Side-chain edits in a nanobody against a Roadblock/LAMTOR2 domain

The site on this Roadblock/LAMTOR2 domain-containing protein from Chlorobiales posed a problem of mixed chemistry. Its helices and loops placed nonpolar side chains among lysines, arginine and glutamates, so a binder had to cover greasy surface while accommodating charges of both signs. All structures and outcomes here were predicted computationally, and none was tested by experiment.

Target sequence: MATSNPVLSEKLKEFFTNLRKEVPDIMGLALVSSDGRIIEHDWRAQDMEPDKVGAIASTLLGFGKKTIEILSTGKFLQVLLQSTDATIGVYSAGPRLVLIVSMKQSGNVGILNLQSRKKAAEISVLFQNEEV

Starting nanobody sequence: QVQLVETGGGLVQAGGSLRLSCVASGGSAEIESVGWFRQAPGKERDFVAGIDFELGVTYYQDSVKGRFTISRDNAKNTVYLQMNSLKPEDTAVYYCKALYYPNRYSVDTTLVWGRGTLVTVSS

This is the structural model for those sequences.
């Protein structure tokens, strides 16, 4: 059980499965608390330890939000990072949760952002008061 | 800041319908999402349905899918929960909860709960 509620853990796995169906180029997924702790993941290509992914996801979200706040350019949507092999999206899934998604570089960034924000919103609504 | 008031609760027979309203007030605060929750006697508070204001994403607990519909009035700060085919198991106090931005410069949300409205479904 990745959380203190086994029904919620099964629901999170379902969310990941559904997101992969909508965005087939995804290489890895993780839901992370704002303190960097992994709640659930299915990161299949194991190039980094899960704790490092968690810490990086929460840090990236914090910097992204701060940047948008300082520049006063509207609401925060996501952080996107690109390398030769991947596009990494980082999304807010409520006040204390972060969704990080890795997708093949050839994947559609617009679809990634749309579907990941939708899934993050579903997770946010489900976990509004849940202790994770 | 933001205050939520639920209305529409009451007594209804099994198979009947009720429509709950969650009215938000509180100046220029921008609501990100609203969720409906319920608490039956002796039970923990359970999520029922939720809606995200920007994308219109809705999500439902499995036990209410197909029977309950969450929606919002675009012209008002009001969220509805249409409850059809009600069962005695749906008896609970229903609460709405909102996540909202306290001001235009906020990148984080604050939460608020309503006071609750009682729904009783008799057999």
């Amino acid at each position: 059980m990745a959380t203190s509620n086994p029904v919620l853990s099964e629901k999170l796995k379902e969310f990941f499965t559904n997101l992969r169906k909508e965005v087939p180029d995804i290489m890895g997924l993780a839901l992370v608390s704002s303190d960097g702790r992994i709640i659930e993941h299915d990161w299949r290509a194991q190039d980094m330890e899960p704790d490092k992914v968690g810490a990086i996801a929460s840090t990236l979200l914090g910097f992204g939000k701060k940047t948008i706040e300082i520049l006063s350019t509207g609401k925060f949507l996501q952080v996107l990072l690109q390398s030769t092999d991947a596009t990494i999206g980082v999304y807010s899934a409520g006040p204390r949760l972060v969704l990080i998604v890795s997708m093949k570089q050839s994947g559609n960034v617009g679809i990634l952002n749309l579907q990941s924000r939708k899934k993050a919103a579903e997770i946010s609504v489900l976990f509004q008061n849940e202790e994770v | 800041q933001v205050q939520l008031v639920e209305t529409g609760g009451g007594l209804v027979q099994a198979g009947g319908s009720l429509r709950l309203s969650c009215v938000a007030s509180g100046g220029s605060a921008e609501i990100e999402s609203v969720g409906w929750f319920r608490q039956a006697p002796g039970k923990e508070r359970d999520f029922v349905a939720g809606i995200d204001f920007e994308l219109g994403v809705t999500y439902y607990q499995d036990s209410v899918k197909g029977r309950f519909t969450i929606s919002r009035d675009n012209a008002k700060n009001t969220v509805y929960l249409q409850m059809n085919s009600l069962k005695p198991e749906d008896t609970a106090v229903y609460y709405c909860k909102a996540l909202y931005y306290p001001n235009r410069y906020s990148v984080d949300t604050t939460l608020v709960w309503g006071r609750g409205t009682l729904v009783t479904v008799s057999s």

Numbering runs sequentially along each chain, without an antibody scheme. Every edit was made in the binder, and each variant was built on and compared with the best design so far.

1. The first edit was Y to V at position 59, in CDR2. Y59 had hydrogen-bonded to target K11 and lain against K11, F15 and E122. Given this edit, the model expected greatly improved binding, and the variant became the best design so far. V59 contacted target E122 and V125, suggesting that a compact nonpolar group suited this helix better than a long aromatic one.

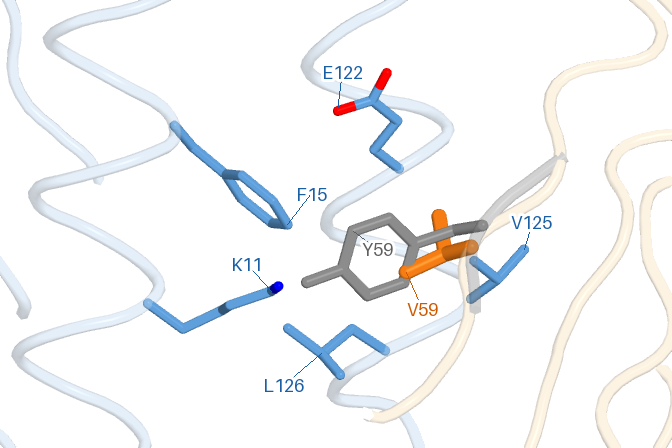
Y to V at position 59 beside target K11, F15, E122 and V125, with the old side chain gray, the new one orange and target residues blue. Each close-up shows one of several predicted models, with close polar atoms joined by dashes; some don't hold up in repeat predictions, and the text doesn't count them.

2. T to W at position 109 replaced a CDR3 residue that had only grazed target P95. The predicted verdict was an impaired binder, and the edit was dropped. W109 rested on P95, but binder Y101 left target K75 and binder D108 lost its salt bridge to target K65. The bulky ring may have displaced the loop.

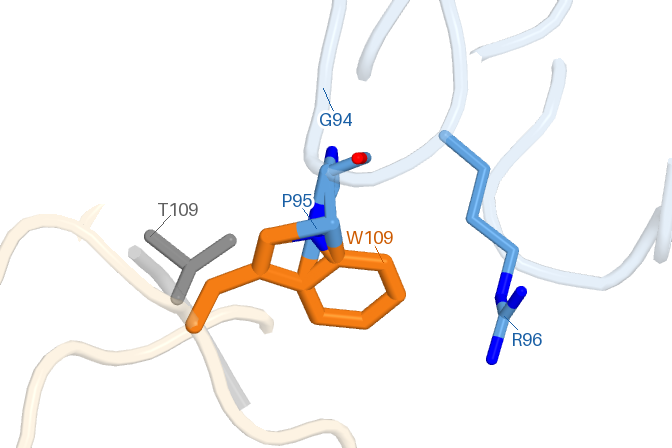
T to W at position 109, with target G94, P95 and R96.

3. Y to H at position 101 altered a CDR3 residue that had leaned on target K75. According to the model, this decreased binding, so Y101 stayed. H101 found no lasting contact, although binder S33 and K97 gained hydrogen bonds to target Q128. The smaller, more polar ring probably covered the lysine's hydrocarbon stem less well.

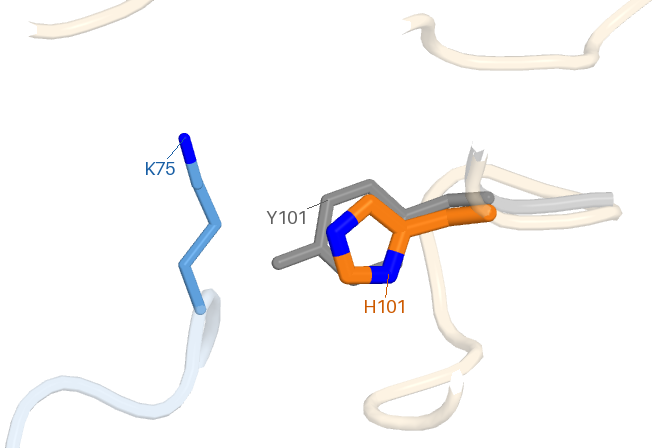
Y to H at position 101, with target K75.

4. Two CDR2 edits came together: L to D at position 55 and V to I at position 57. L55 had touched target R117 and K118, and V57 had touched K118 and E122. With both introduced, the prediction was severe impairment, and neither was kept. The binder could not be placed reliably, and this variant could not apportion the blame.

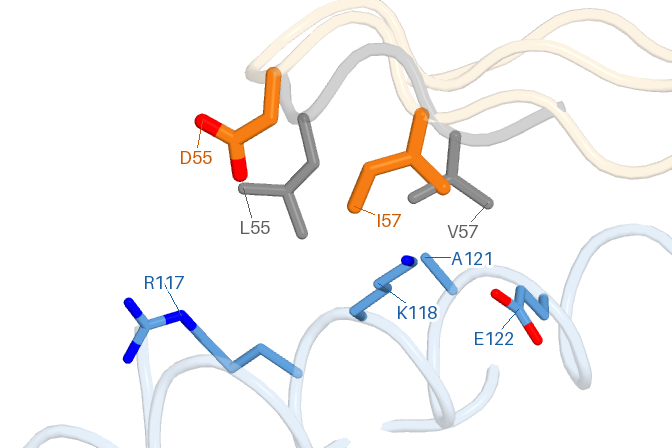
L to D at position 55 and V to I at position 57, with target R117, K118, A121 and E122.

5. L to E at position 55 changed only the leucine lying against target R117 and K118. This variant was predicted to bind better and became the best design so far. E55 kept both contacts, added target A121 and formed a salt bridge with R117. Glutamate apparently preserved the packing while presenting a complementary charge to this basic patch.

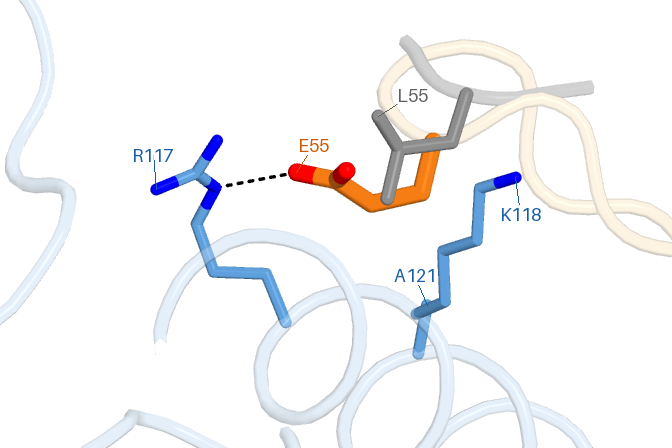
L to E at position 55, with target R117, K118 and A121.

6. G to S at position 35, in CDR1, accompanied R to Q at position 104, in CDR3. Neither original residue had a persistent target contact. Put simply, the pair was expected to tighten binding, and both edits were carried forward. S35 hydrogen-bonded to the backbone of target V125, binder V107 gained a backbone hydrogen bond with target F76, and Q104 remained unengaged. The serine bond was a plausible cause, but neither edit was tested alone.

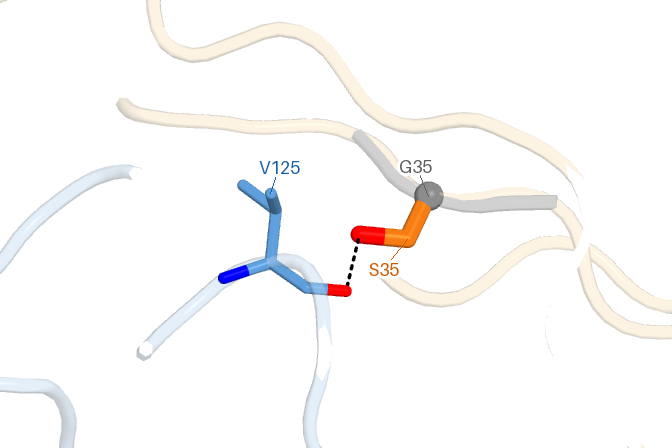
G to S at position 35, with target V125.

7. E to R at position 54 reversed the charge of a CDR2 residue that had formed a salt bridge with target K75. The model expected essentially unaltered binding, and E54 was retained. R54 hydrogen-bonded to the backbone of target F76, perhaps trading one polar contact for another of similar value.

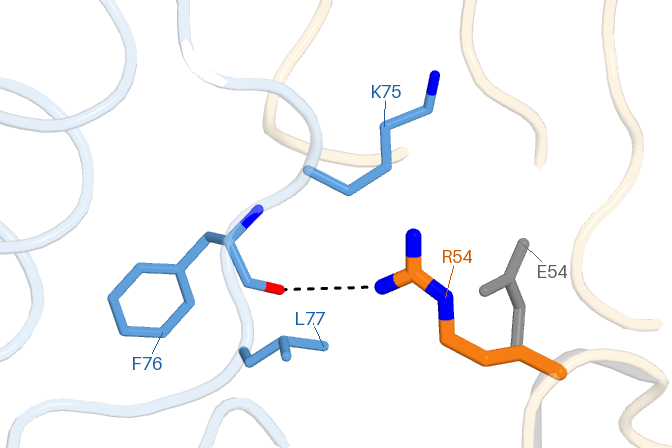
E to R at position 54, with target K75, F76 and L77.

8. E to D at position 55 shortened the side chain that had bridged to target R117 and touched K118 and A121. The computed verdict was a greatly impaired binder, so E55 stayed. D55 merely brushed K118, and binder E54 lost its salt bridge to target K75. Aspartate was probably too short to pack here as leucine and glutamate had, which may also account for variant 4.

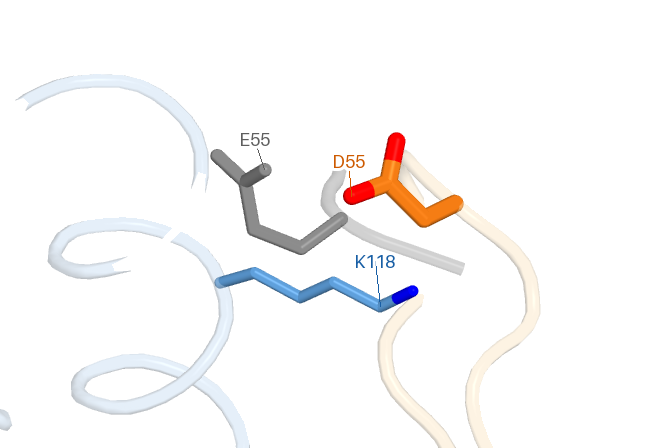
E to D at position 55, with target K118 and the old binder laid onto the new pose.

9. G to K at position 50 added a long, charged side chain in CDR2, where glycine had only skimmed target V125. According to the model, binding decreased sharply, and the edit was discarded. No dependable pose emerged. Either bulk or charge could have been responsible.

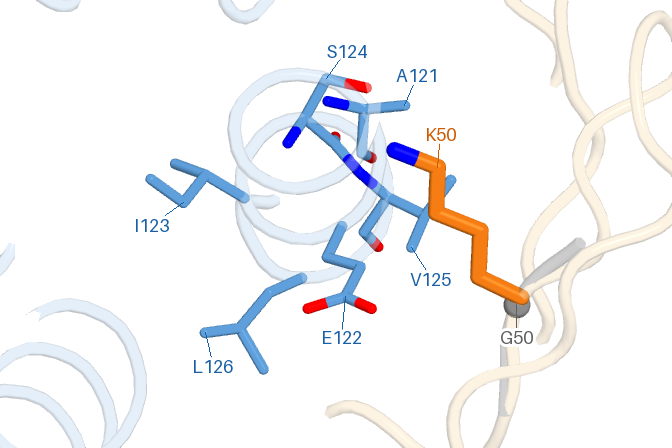
G to K at position 50, laid onto the earlier design's pose, with target A121 through L126.

10. G to I at position 50 put a branched, uncharged group at the same glancing contact with target V125. With isoleucine introduced, severe impairment was predicted, and G50 remained. The binder again lacked a reliable placement, pointing to crowding more than charge.

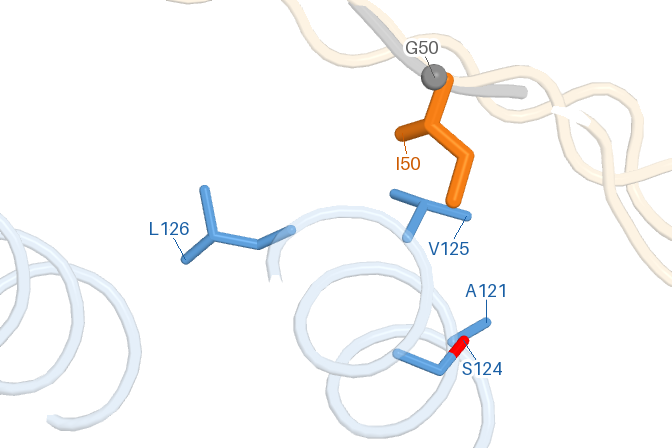
G to I at position 50, laid onto the earlier design's pose, with target A121, S124, V125 and L126.

11. E to I at position 30, in CDR1, was paired with L to V at position 99, in CDR3. E30 had formed a salt bridge with target K75, and L99 had rested on target P95. This variant was predicted to bind worse and was set aside. I30 made no steady contact, V99 only grazed target Q128, and the pose shifted, breaking the bond from binder S35 to target V125. Either the lost charge or the shorter side chain could have contributed.

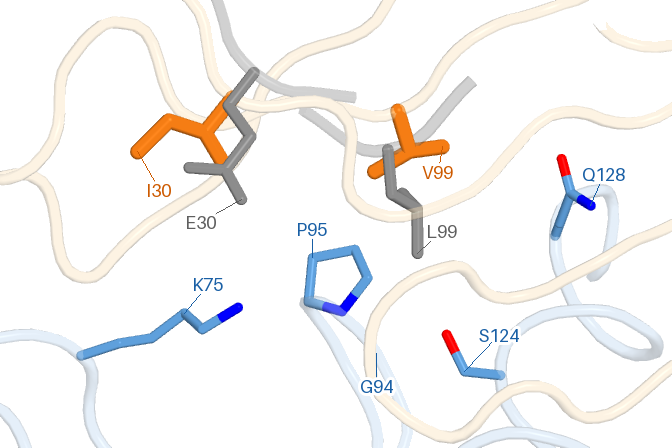
E to I at position 30 and L to V at position 99, with target K75, P95 and Q128.

12. D to E at position 52 was combined with E to R at position 54, both in CDR2. D52 had touched target A121, and E54 had paired with target K75. In short, the binder was expected to hold about as tightly as before, and neither edit was adopted. E52 still met A121, while R54 bonded to the target F76 backbone. Binder V107 lost its bond to F76 as binder S106 gained one to target K75, changes that may have balanced.

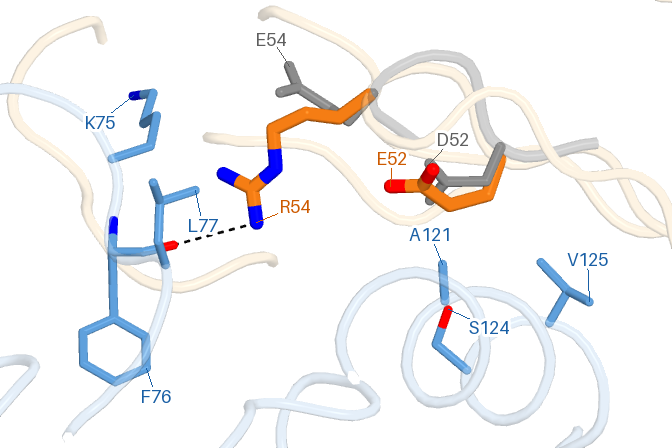
D to E at position 52 and E to R at position 54, with target K75, F76 and A121.

13. E to R at position 54 was next joined by L to S at position 111, in CDR3. E54 had bridged to target K75, and L111 had lain against target N129. Given these edits, the model expected about the same binding, and the best design so far stood. R54 lay along K75, S111 disengaged, and binder E30 lost its salt bridge. New contacts from binder S35 to target Q128 and binder F37 to target N129 may have compensated.

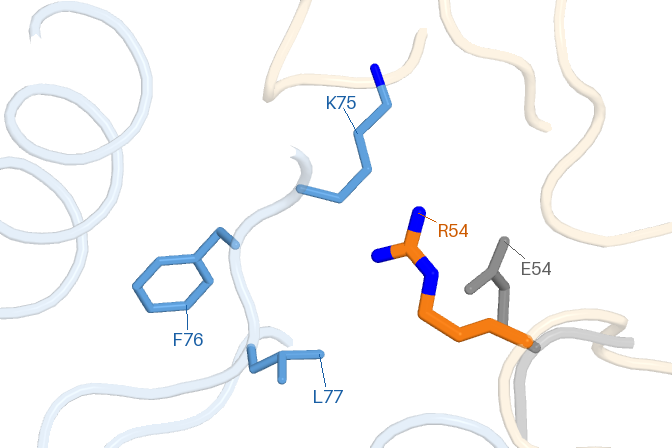
E to R at position 54, with target K75, F76 and L77.

14. V to R at position 57 replaced the valine nestled against target K118, A121 and E122. The predicted verdict was a far poorer binder, so V57 stayed. No trustworthy pose was found. Arginine was probably too large for this spot and may have been repelled by K118.

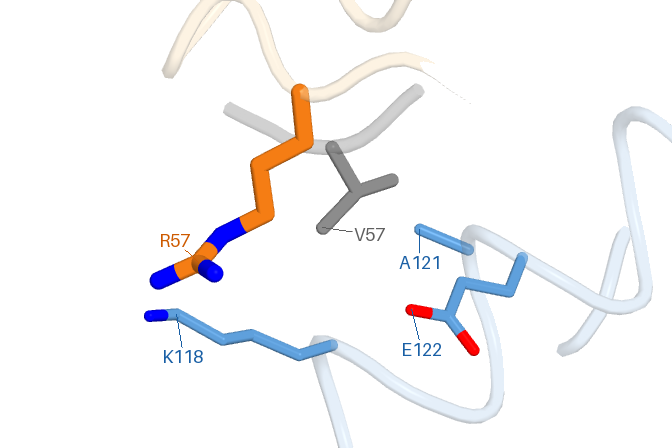
V to R at position 57, laid onto the earlier design's pose, with target K118, A121 and E122.

15. G to L at position 50 placed another nonpolar side chain where glycine had lightly touched target V125. According to the model, this greatly decreased binding, and glycine was kept. The pose was again uncertain. Lysine, isoleucine and leucine had now fared alike, implying little room against the helix.

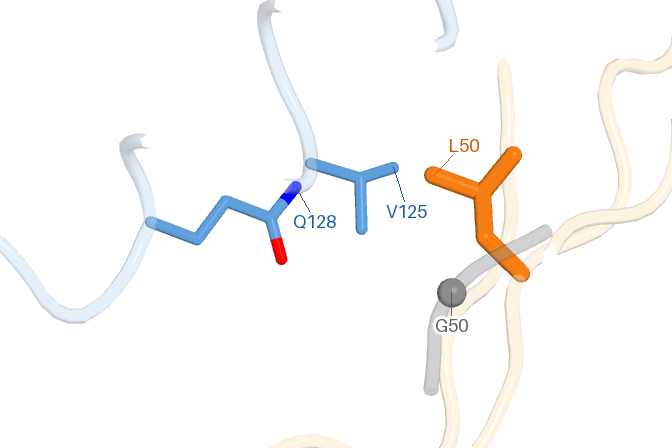
G to L at position 50, with target V125 and Q128.

16. E to L at position 55 came with V to T at position 107, in CDR3. E55 had bridged to target R117, while V107 had touched target I68 and E69 and paired its backbone with F76. With both introduced, impairment was predicted, and neither was kept. L55 retained contact with R117 and K118 without the salt bridge. T107 touched target K65, I68 and E69 but lacked the backbone bond. Undoing the edit of variant 5 probably contributed, leaving threonine's share unresolved.

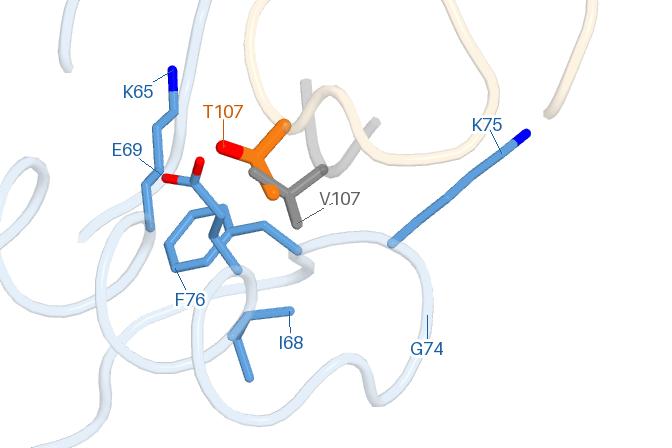
V to T at position 107, with target K65, I68, E69 and F76.

The best design overall was variant 6, which was predicted to bind far better than the starting nanobody. It carried G to S at position 35, L to E at position 55, Y to V at position 59 and R to Q at position 104.

Final sequence: QVQLVETGGGLVQAGGSLRLSCVASGGSAEIESVSWFRQAPGKERDFVAGIDFEEGVTVYQDSVKGRFTISRDNAKNTVYLQMNSLKPEDTAVYYCKALYYPNQYSVDTTLVWGRGTLVTVSS

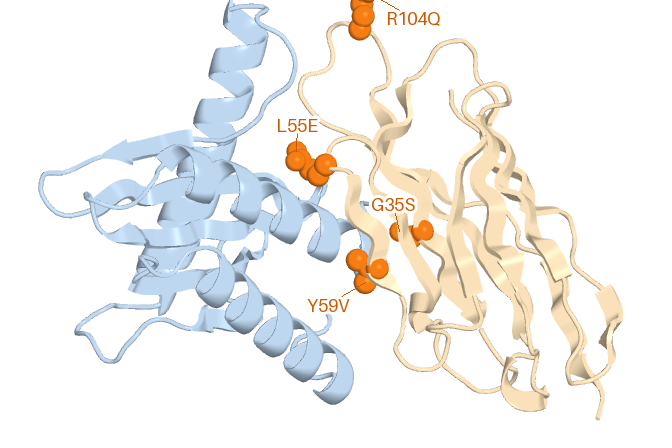
The final complex, with the target pale blue, the binder pale orange and side chains that differ from the start as orange spheres.

The predictions favored a close fit to the target helix spanning R117 to L126. On the binder, this meant compact valines at 57 and 59, glycine at 50, F47 against target V125 and L126, and a glutamate at 55 long enough to pair with target R117. Serine at 35 offered a hydrogen bond to the target backbone, although its benefit was seen only alongside Q104.

Around that helix, the favored design set binder Y101 and E30 against target K75, L99 against target P95, V107 against target I68 and F76, and D108 against target K65. Binder framework residues F37, R45 and W113 met the target stretch from F127 to E130. Binder positions 52, 54 and 111 tolerated the substitutions tried. The predictions argued against bulk at 50 or 109, a return to tyrosine at 59, aspartate at 55, arginine at 57 and histidine at 101.